Biochemist: This site on a bacterial acylphosphatase sets a strand edge, with backbone groups available for hydrogen bonding, beside a helix bearing both polar and greasy side chains. How does a nanobody satisfy both surfaces?

The target sequence is: MKHFNITITGKVQGVFFRKYTLEQAIQLGVKGFVRNEPNGNVYCEVEGEGLELQQFIEWCQKGSPMSDVAKVEIVEGVFRGFTHFTIQR

The starting nanobody is: QVQLQESGGGLVQPGGSLRLSCAASGFTFSSYSMSWVRQAPGEGREWVSDISDNGVMTFYADSVKGRFTIARDNVKNTLYLLMDSLKSDDTAVYYCARSRDFEPGSLEAIDHWGQGTQVTVSS

In silico complex, binder last:
Amino acid sequence: MKHFNITITGKVQGVFFRKYTLEQAIQLGVKGFVRNEPNGNVYCEVEGEGLELQQFIEWCQKGSPMSDVAKVEIVEGVFRGFTHFTIQR
Amino acid sequence: QVQLQESGGGLVQPGGSLRLSCAASGFTFSSYSMSWVRQAPGEGREWVSDISDNGVMTFYADSVKGRFTIARDNVKNTLYLLMDSLKSDDTAVYYCARSRDFEPGSLEAIDHWGQGTQVTVSS
Repeated sequence: MKHFNITITGKVQGVFFRKYTLEQAIQLGVKGFVRNEPNGNVYCEVEGEGLELQQFIEWCQKGSPMSDVAKVEIVEGVFRGFTHFTIQR
Repeated sequence: QVQLQESGGGLVQPGGSLRLSCAASGFTFSSYSMSWVRQAPGEGREWVSDISDNGVMTFYADSVKGRFTIARDNVKNTLYLLMDSLKSDDTAVYYCARSRDFEPGSLEAIDHWGQGTQVTVSS
């Protein structure tokens, strides 16, 4: 089990990004949260096994259908033990 | 035939900056993920940062977040590490490394290593 802190930059707000992120997280069985940031970014923390996390971050590069993802910055974090995946705010 | 040649290391004071470069040849650079890995004296190798083949995805160890920036130029076949706010704990030999796949934070995917460039942070 690993923990990633993910910052997604681009045209990523107002395009249902968080809704599609939740759907992907459920499909892959990863836990954590996603939220919009005041600066226009999407921020996500995610926990799971290596393969599922790799597939999750690959999806983040594609984003939702109407999004335009310019960068996905990932920082390894300390495992927190999330039990669900949620949309914050 | 795969060659990775690091440069840009040196002696710097705490709080200073350095830019490391890695010239790649002998393979299609733009098709591979790349990494920076460091080894402090008497320590094992510590993964520092990864970048995907197209440069969209970047990954950083917690110890360097906010201070280091990985970048690549697929036209010049060059990998970079911009290091700011350097600390004595950053003293190490820094290796450019090629990965078969984008496996964040993993040394296991690395199939080629450079010779390393020394970074020394001391007052």

Structural biologist: The structures and binding effects here are all predictions, with no binder made or assayed. Numbering is sequential along each chain, rather than by an antibody scheme.

At the start, binder V56 and T58 in CDR2 and framework Y60 form backbone hydrogen bonds along target V72, I74 and E76. Binder M57 and F59 rest against the target's helix and strands respectively, while binder N54 hydrogen-bonds to target Q61. From CDR3, F102 and P104 reach target I57. Each variant is compared with the reference, the best design so far.

Biochemist: What does F59L do in CDR2?

Structural biologist: It ranks about the same, so the reference stands. Leucine keeps the ring's hydrophobic contacts with target F4 and I74 but loses E76. Binder M57 and P104 gain packing while N54 loses its hydrogen bond, changes that may offset each other.

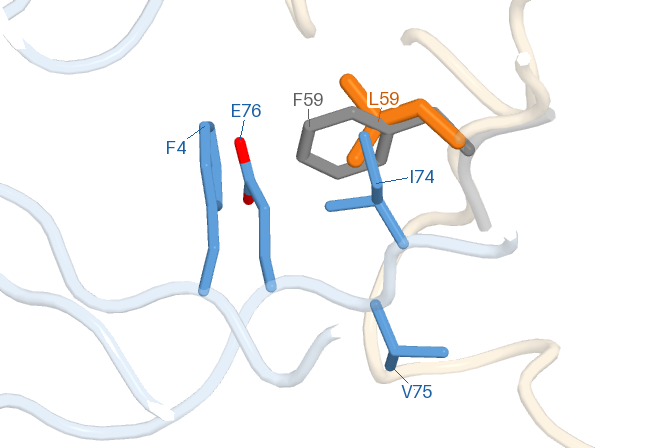
Binder F59L, with the old side chain in gray, the new in orange, and target F4, I74, V75 and E76 in blue. In every panel, a dashed line is a polar contact in that particular model; a bond that most other predictions lack is treated as absent in the text.

Biochemist: And M57L, in the same loop?

Structural biologist: The predicted effect is strongly negative. Methionine lies against target I57 and Q61, whereas the leucine variant cannot be placed reliably. Both are hydrophobic, so shape may be the difficulty.

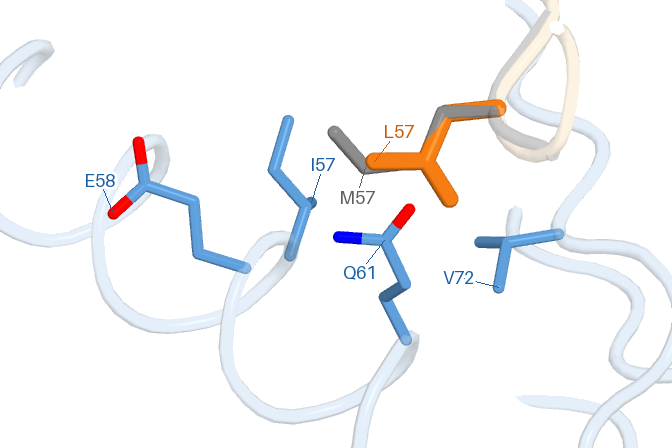
Binder M57L, laid onto the earlier design's pose, near target I57, E58, Q61 and V72.

Biochemist: How about F59I?

Structural biologist: The ranking is essentially unchanged. Like leucine, isoleucine retains target F4 and I74 and gives up E76, suggesting that this greasy patch does not require an aromatic partner.

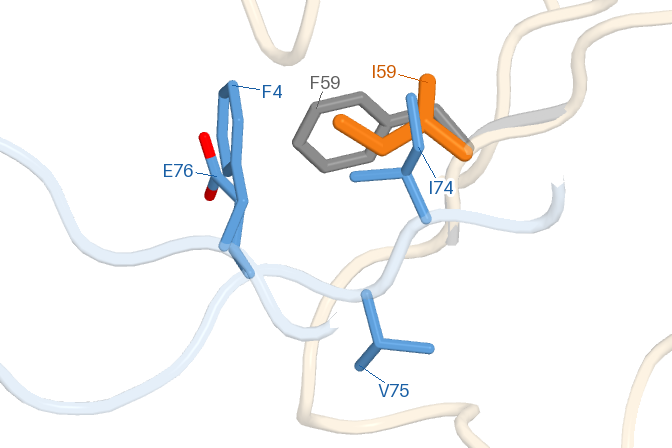
Binder F59I beside target F4, I74, V75 and E76.

Biochemist: What if F59L comes with E103F in CDR3?

Structural biologist: The pair ranks better and becomes the reference. Binder L59 meets target F4, I74 and V75, and binder F103 settles against target Q54, which the glutamate only grazes. Since F59L alone is neutral, the gain probably involves exchanging that charge for a broad nonpolar ring, perhaps in cooperation with the leucine.

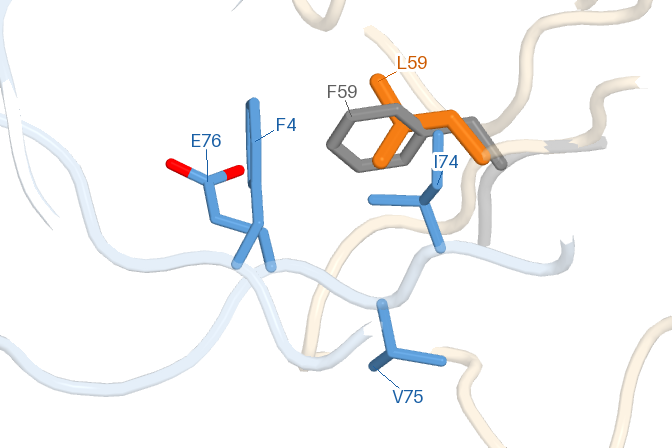
Binder F59L with target F4, I74, V75 and E76.

Biochemist: From there, what does T58L do?

Structural biologist: Predicted binding hardly shifts, and threonine stays. Leucine adds contact with target K71 and preserves the hydrogen bonds to V72 and I74. Those bonds use the main chain, which may explain the tolerance.

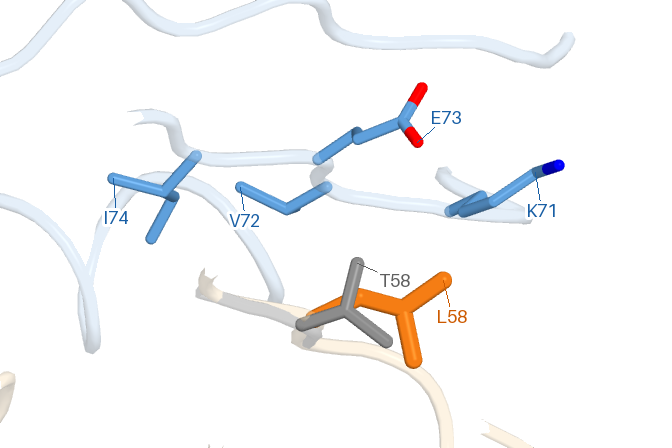
Binder T58L alongside target K71, V72, E73 and I74.

Biochemist: And M57I?

Structural biologist: This replacement is predicted to boost binding greatly, and it joins F59L and E103F in the reference. Isoleucine touches target I57, Q61 and V72 just as methionine does, so the contacts alone don't explain the gain. A stiffer side chain, branched next to the backbone, might fit between helix and strand with less loss of freedom.

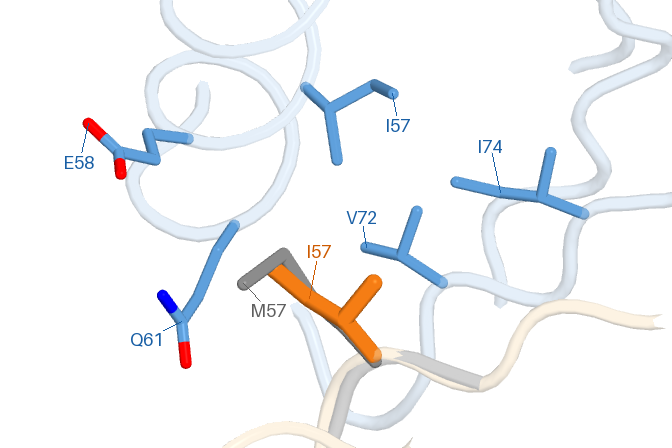
Binder M57I among target I57, E58, Q61, V72 and I74.

Biochemist: What happens next door with V56W?

Structural biologist: It ranks far worse. Tryptophan keeps the backbone bond to target V72 and contact with Q61, but loses K71, and binder N54 no longer hydrogen-bonds to target Q61. The bulky ring may unsettle this end of CDR2.

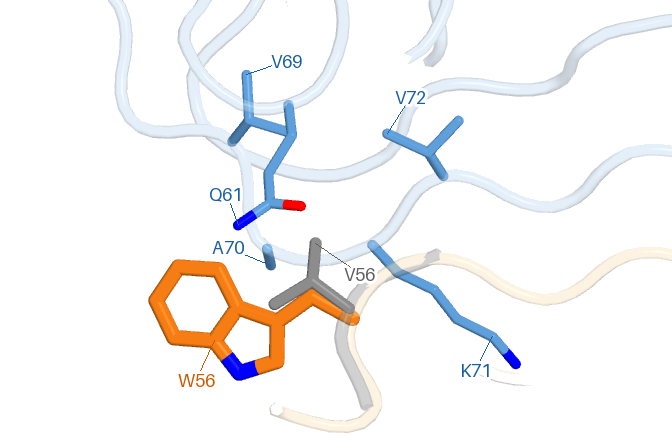
Binder V56W near target Q61, V69, K71 and V72.

Biochemist: How do V56I and P104V fare together?

Structural biologist: Their predicted effect is negative. Binder I56 preserves the original valine's contacts, while V104 keeps target F4 but loses proline's contacts with Q54 and I57. That points toward position 104, although neither replacement is isolated.

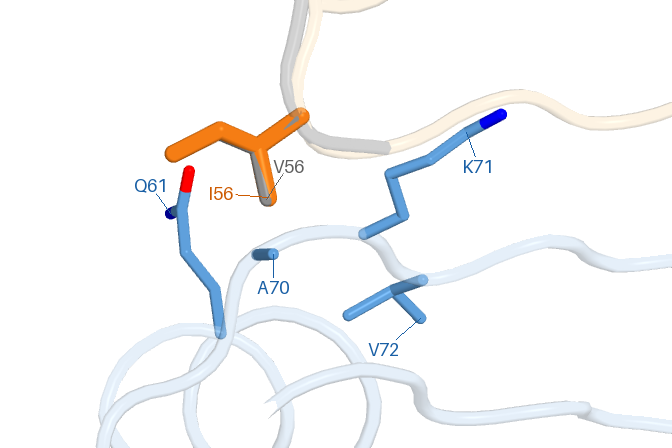
Binder V56I beside target Q61, A70, K71 and V72.

Biochemist: What about L59F with F103Q?

Structural biologist: They are predicted to diminish binding sharply. Binder F59 regains target E76, but Q103 lacks the ring's light touch on target G50 and Q54. Binder P104 also leaves target I57, and the backbone of binder G105 loses its hydrogen bond to target K2. CDR3 seems to loosen, and either replacement could contribute.

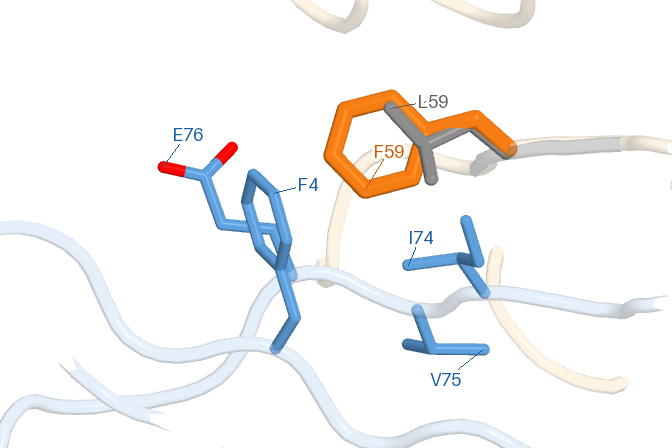
Binder L59F with target F4, I74, V75 and E76.

Biochemist: And L59F with F103R?

Structural biologist: That variant ranks worse than the reference. Binder position 59 still meets target F4 and I74, but arginine finds no lasting partner, and binder P104 and G105 suffer the same losses. A polar residue at 103 may support the loop poorly, though L59F again clouds the comparison.

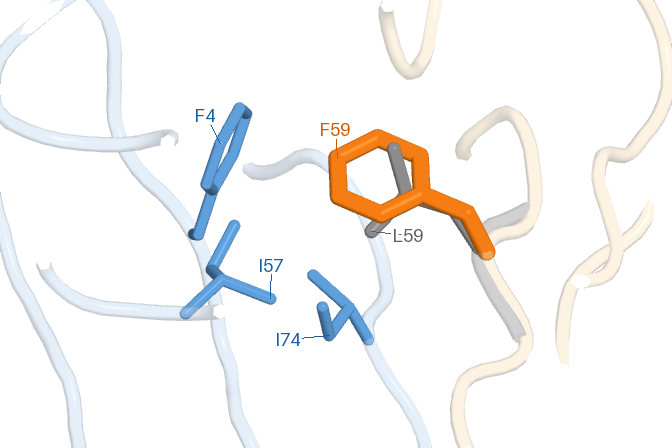
Binder L59F near target F4, I57 and I74.

Biochemist: What does I57W do on the binder?

Structural biologist: The predicted effect is heavily negative. With no dependable model of the complex, its contacts are unknown. Tryptophan is plausibly too large for the space isoleucine occupies among target I57, Q61 and V72.

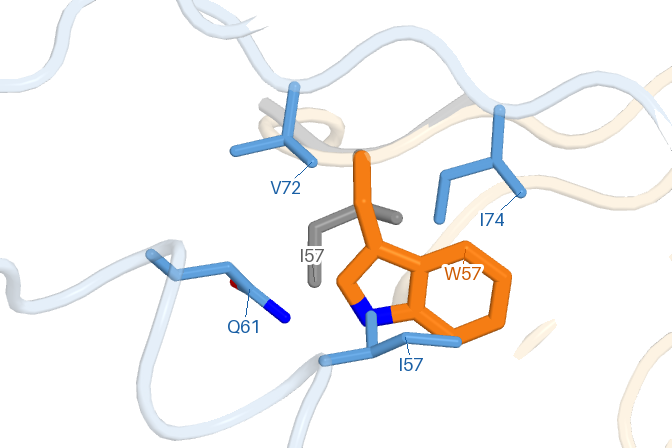
Binder I57W with target I57, Q61, V72 and I74.

Biochemist: Suppose V56Q is paired with G105E?

Structural biologist: The pair ranks far worse, despite new polar contacts. Binder Q56 hydrogen-bonds to target Q61 and the V69 backbone, but loses K71. Binder E105 trades glycine's backbone bond for a salt bridge to target K2 and touches F4, yet sits near negatively charged target E76. Repulsion and the cost of stripping water from polar groups may outweigh the gains.

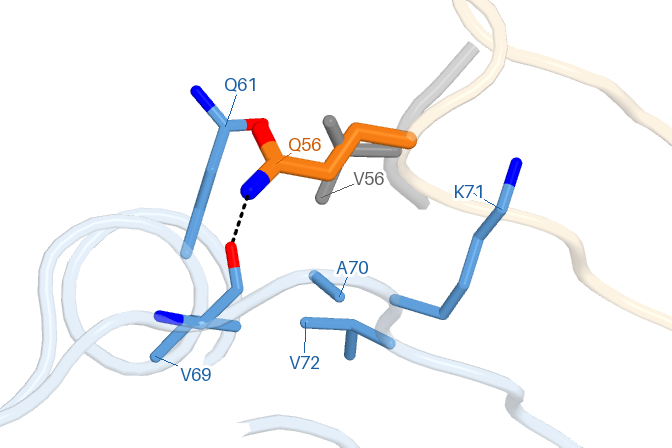
Binder V56Q beside target Q61, V69, K71 and V72.

Biochemist: How does P104L do alone?

Structural biologist: It is expected to diminish binding. Leucine retains target F4 and I57 but loses Q54, and the bond from binder G105 to target K2 disappears. Proline's ring restricts the backbone, which may help position its neighbor.

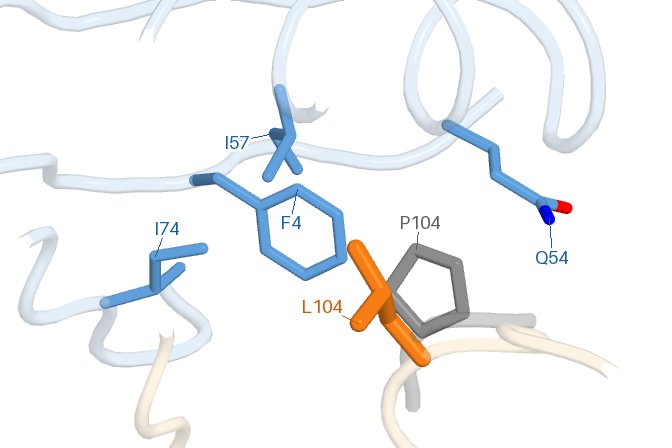
Binder P104L among target F4, Q54, I57 and I74.

Biochemist: And P104Y?

Structural biologist: This also ranks worse. Tyrosine keeps only target Q54, and binder G105 again loses its bond. None of the alternatives here reproduces proline's simultaneous reach to target F4, Q54 and I57.

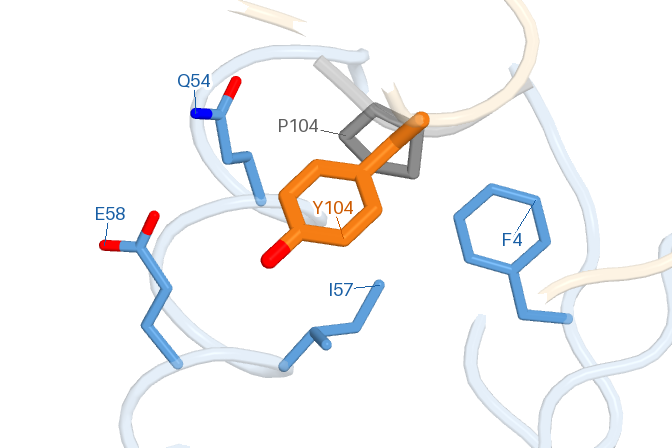
Binder P104Y near target F4, Q54, I57 and E58.

Biochemist: What comes of binder I57S with F102Y?

Structural biologist: Predicted binding falls steeply. Serine hydrogen-bonds to target Q61 but abandons target I57 and V72, and Q61 gains a bond from binder S52 while losing that from N54. Binder Y102 preserves the backbone bond to target Q54. Lost hydrophobic packing is the likelier cause, though tyrosine may share the blame.

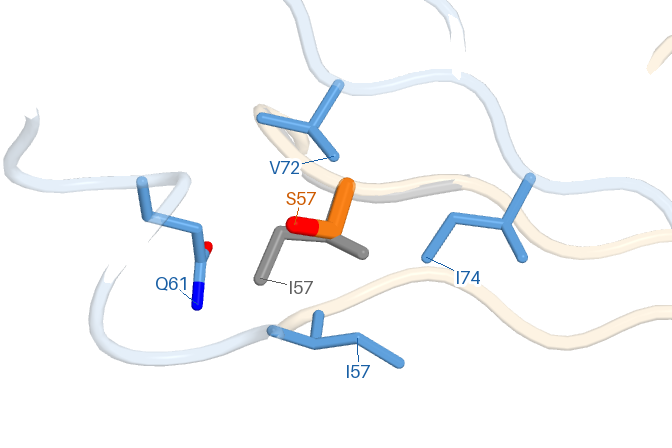
Binder I57S with target I57, Q61, V72 and I74.

Biochemist: What about binder I57F?

Structural biologist: It ranks far worse and yields no trustworthy binding arrangement. Taken with leucine and tryptophan, this suggests that replacing isoleucine against target I57 and V72 takes a close match in shape as well as greasiness.

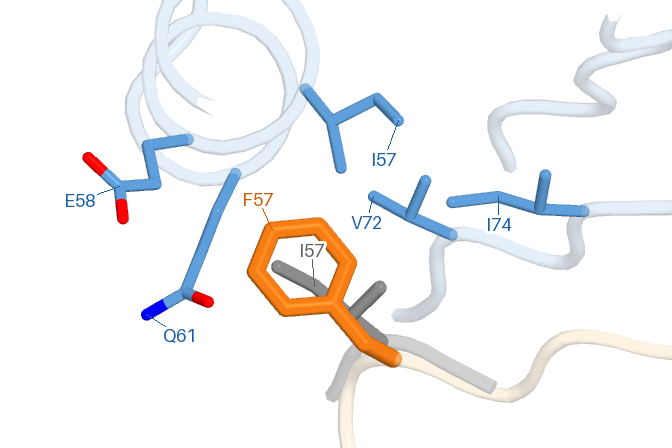
Binder I57F among target I57, E58, Q61, V72 and I74.

Biochemist: And T58I together with L59Y?

Structural biologist: The predicted effect is large and negative. Binder I58 keeps its backbone bonds and adds target K71, but Y59 loses target F4. Binder Y60 loses its backbone bond to target E76, and binder P104 leaves the helix. A longer, hydroxyl-bearing ring might disturb both loops, but the replacements cannot be separated.

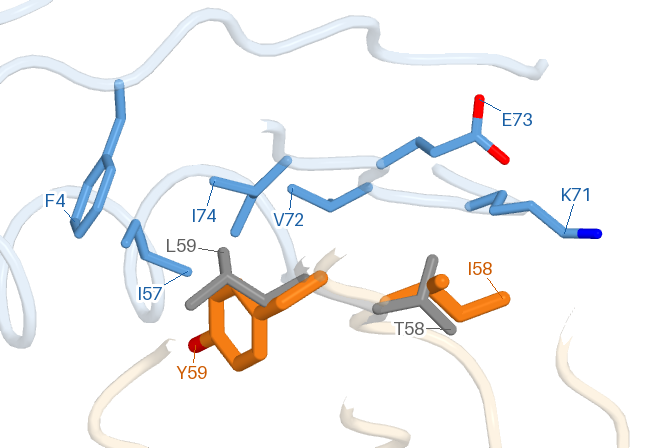
Binder T58I and L59Y with target F4, I57, K71, V72, E73 and I74.

Biochemist: What does S52V do in CDR2?

Structural biologist: Its predicted effect is positive, and it enters the reference. Serine has no persistent target contact, and valine merely brushes target Q61. However, binder F102 gains packing against target I57 and E58, so the benefit may be indirect, with a nonpolar residue helping to seat CDR3.

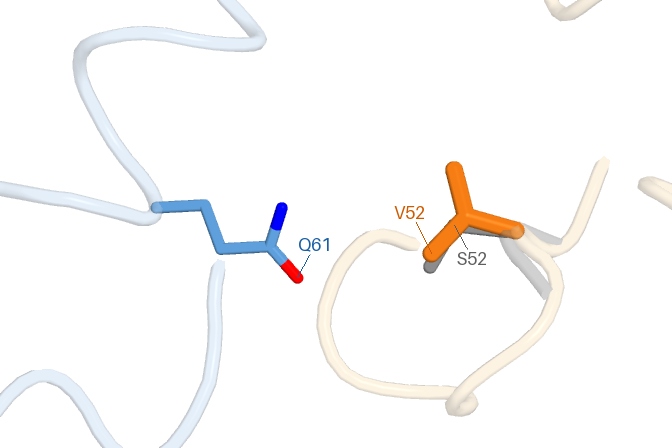
Binder S52V near target Q61.

Biochemist: How does L59F fare on this reference?

Structural biologist: It ranks far worse. Phenylalanine keeps target I74 but exchanges F4 for I57. Binder F102 loses target I57 while gaining Q54, binder P104 loses target Q54, and framework W47 loses target E76. The reverse exchange is neutral in the starting design, so the remodeled interface may have less room for the ring.

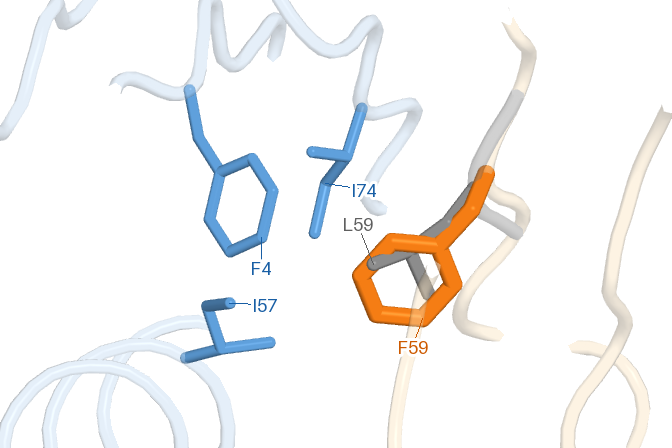
Binder L59F beside target F4, I57 and I74.

Biochemist: Which design is best overall?

Structural biologist: The one carrying S52V, M57I, F59L and E103F, which ranks far better than the start and has a confidently predicted interface.

Its sequence is: QVQLQESGGGLVQPGGSLRLSCAASGFTFSSYSMSWVRQAPGEGREWVSDIVDNGVITLYADSVKGRFTIARDNVKNTLYLLMDSLKSDDTAVYYCARSRDFFPGSLEAIDHWGQGTQVTVSS

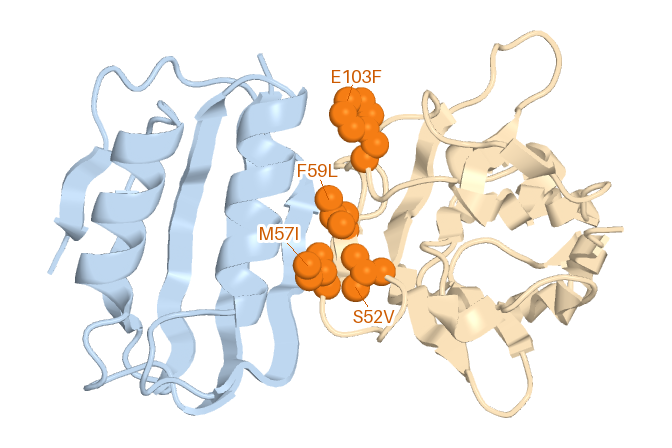
The whole final complex, with the target in pale blue, the binder in pale orange, and side chains that differ from the start as orange spheres.

Biochemist: So what does this target want from a binder?

Structural biologist: The predictions favor backbone pairing from binder positions 56, 58 and 60 to the target strand, supported by compact hydrophobic side chains. On the binder, that means valine at 56, isoleucine at 57 between helix and strand, and leucine at 59 against target F4 and I74. Binder position 58 accepts threonine or leucine, N54 supplies a hydrogen bond to target Q61, and valine is preferred to serine at 52.

In CDR3, they favor F102 against the helix, phenylalanine at 103, and proline at 104 spanning target F4, Q54 and I57, with binder G105 bonding to target K2. The evidence for 102, 103 and 105 is less direct, since they change only in paired variants.

They disfavor leucine or aromatics at binder position 57, tryptophan at 56, replacing the proline at 104, and a ring at 59 once its surroundings have changed. Variants that trade hydrophobic packing for extra polar bonds also rank poorly, so a new contact is best judged alongside whatever it displaces.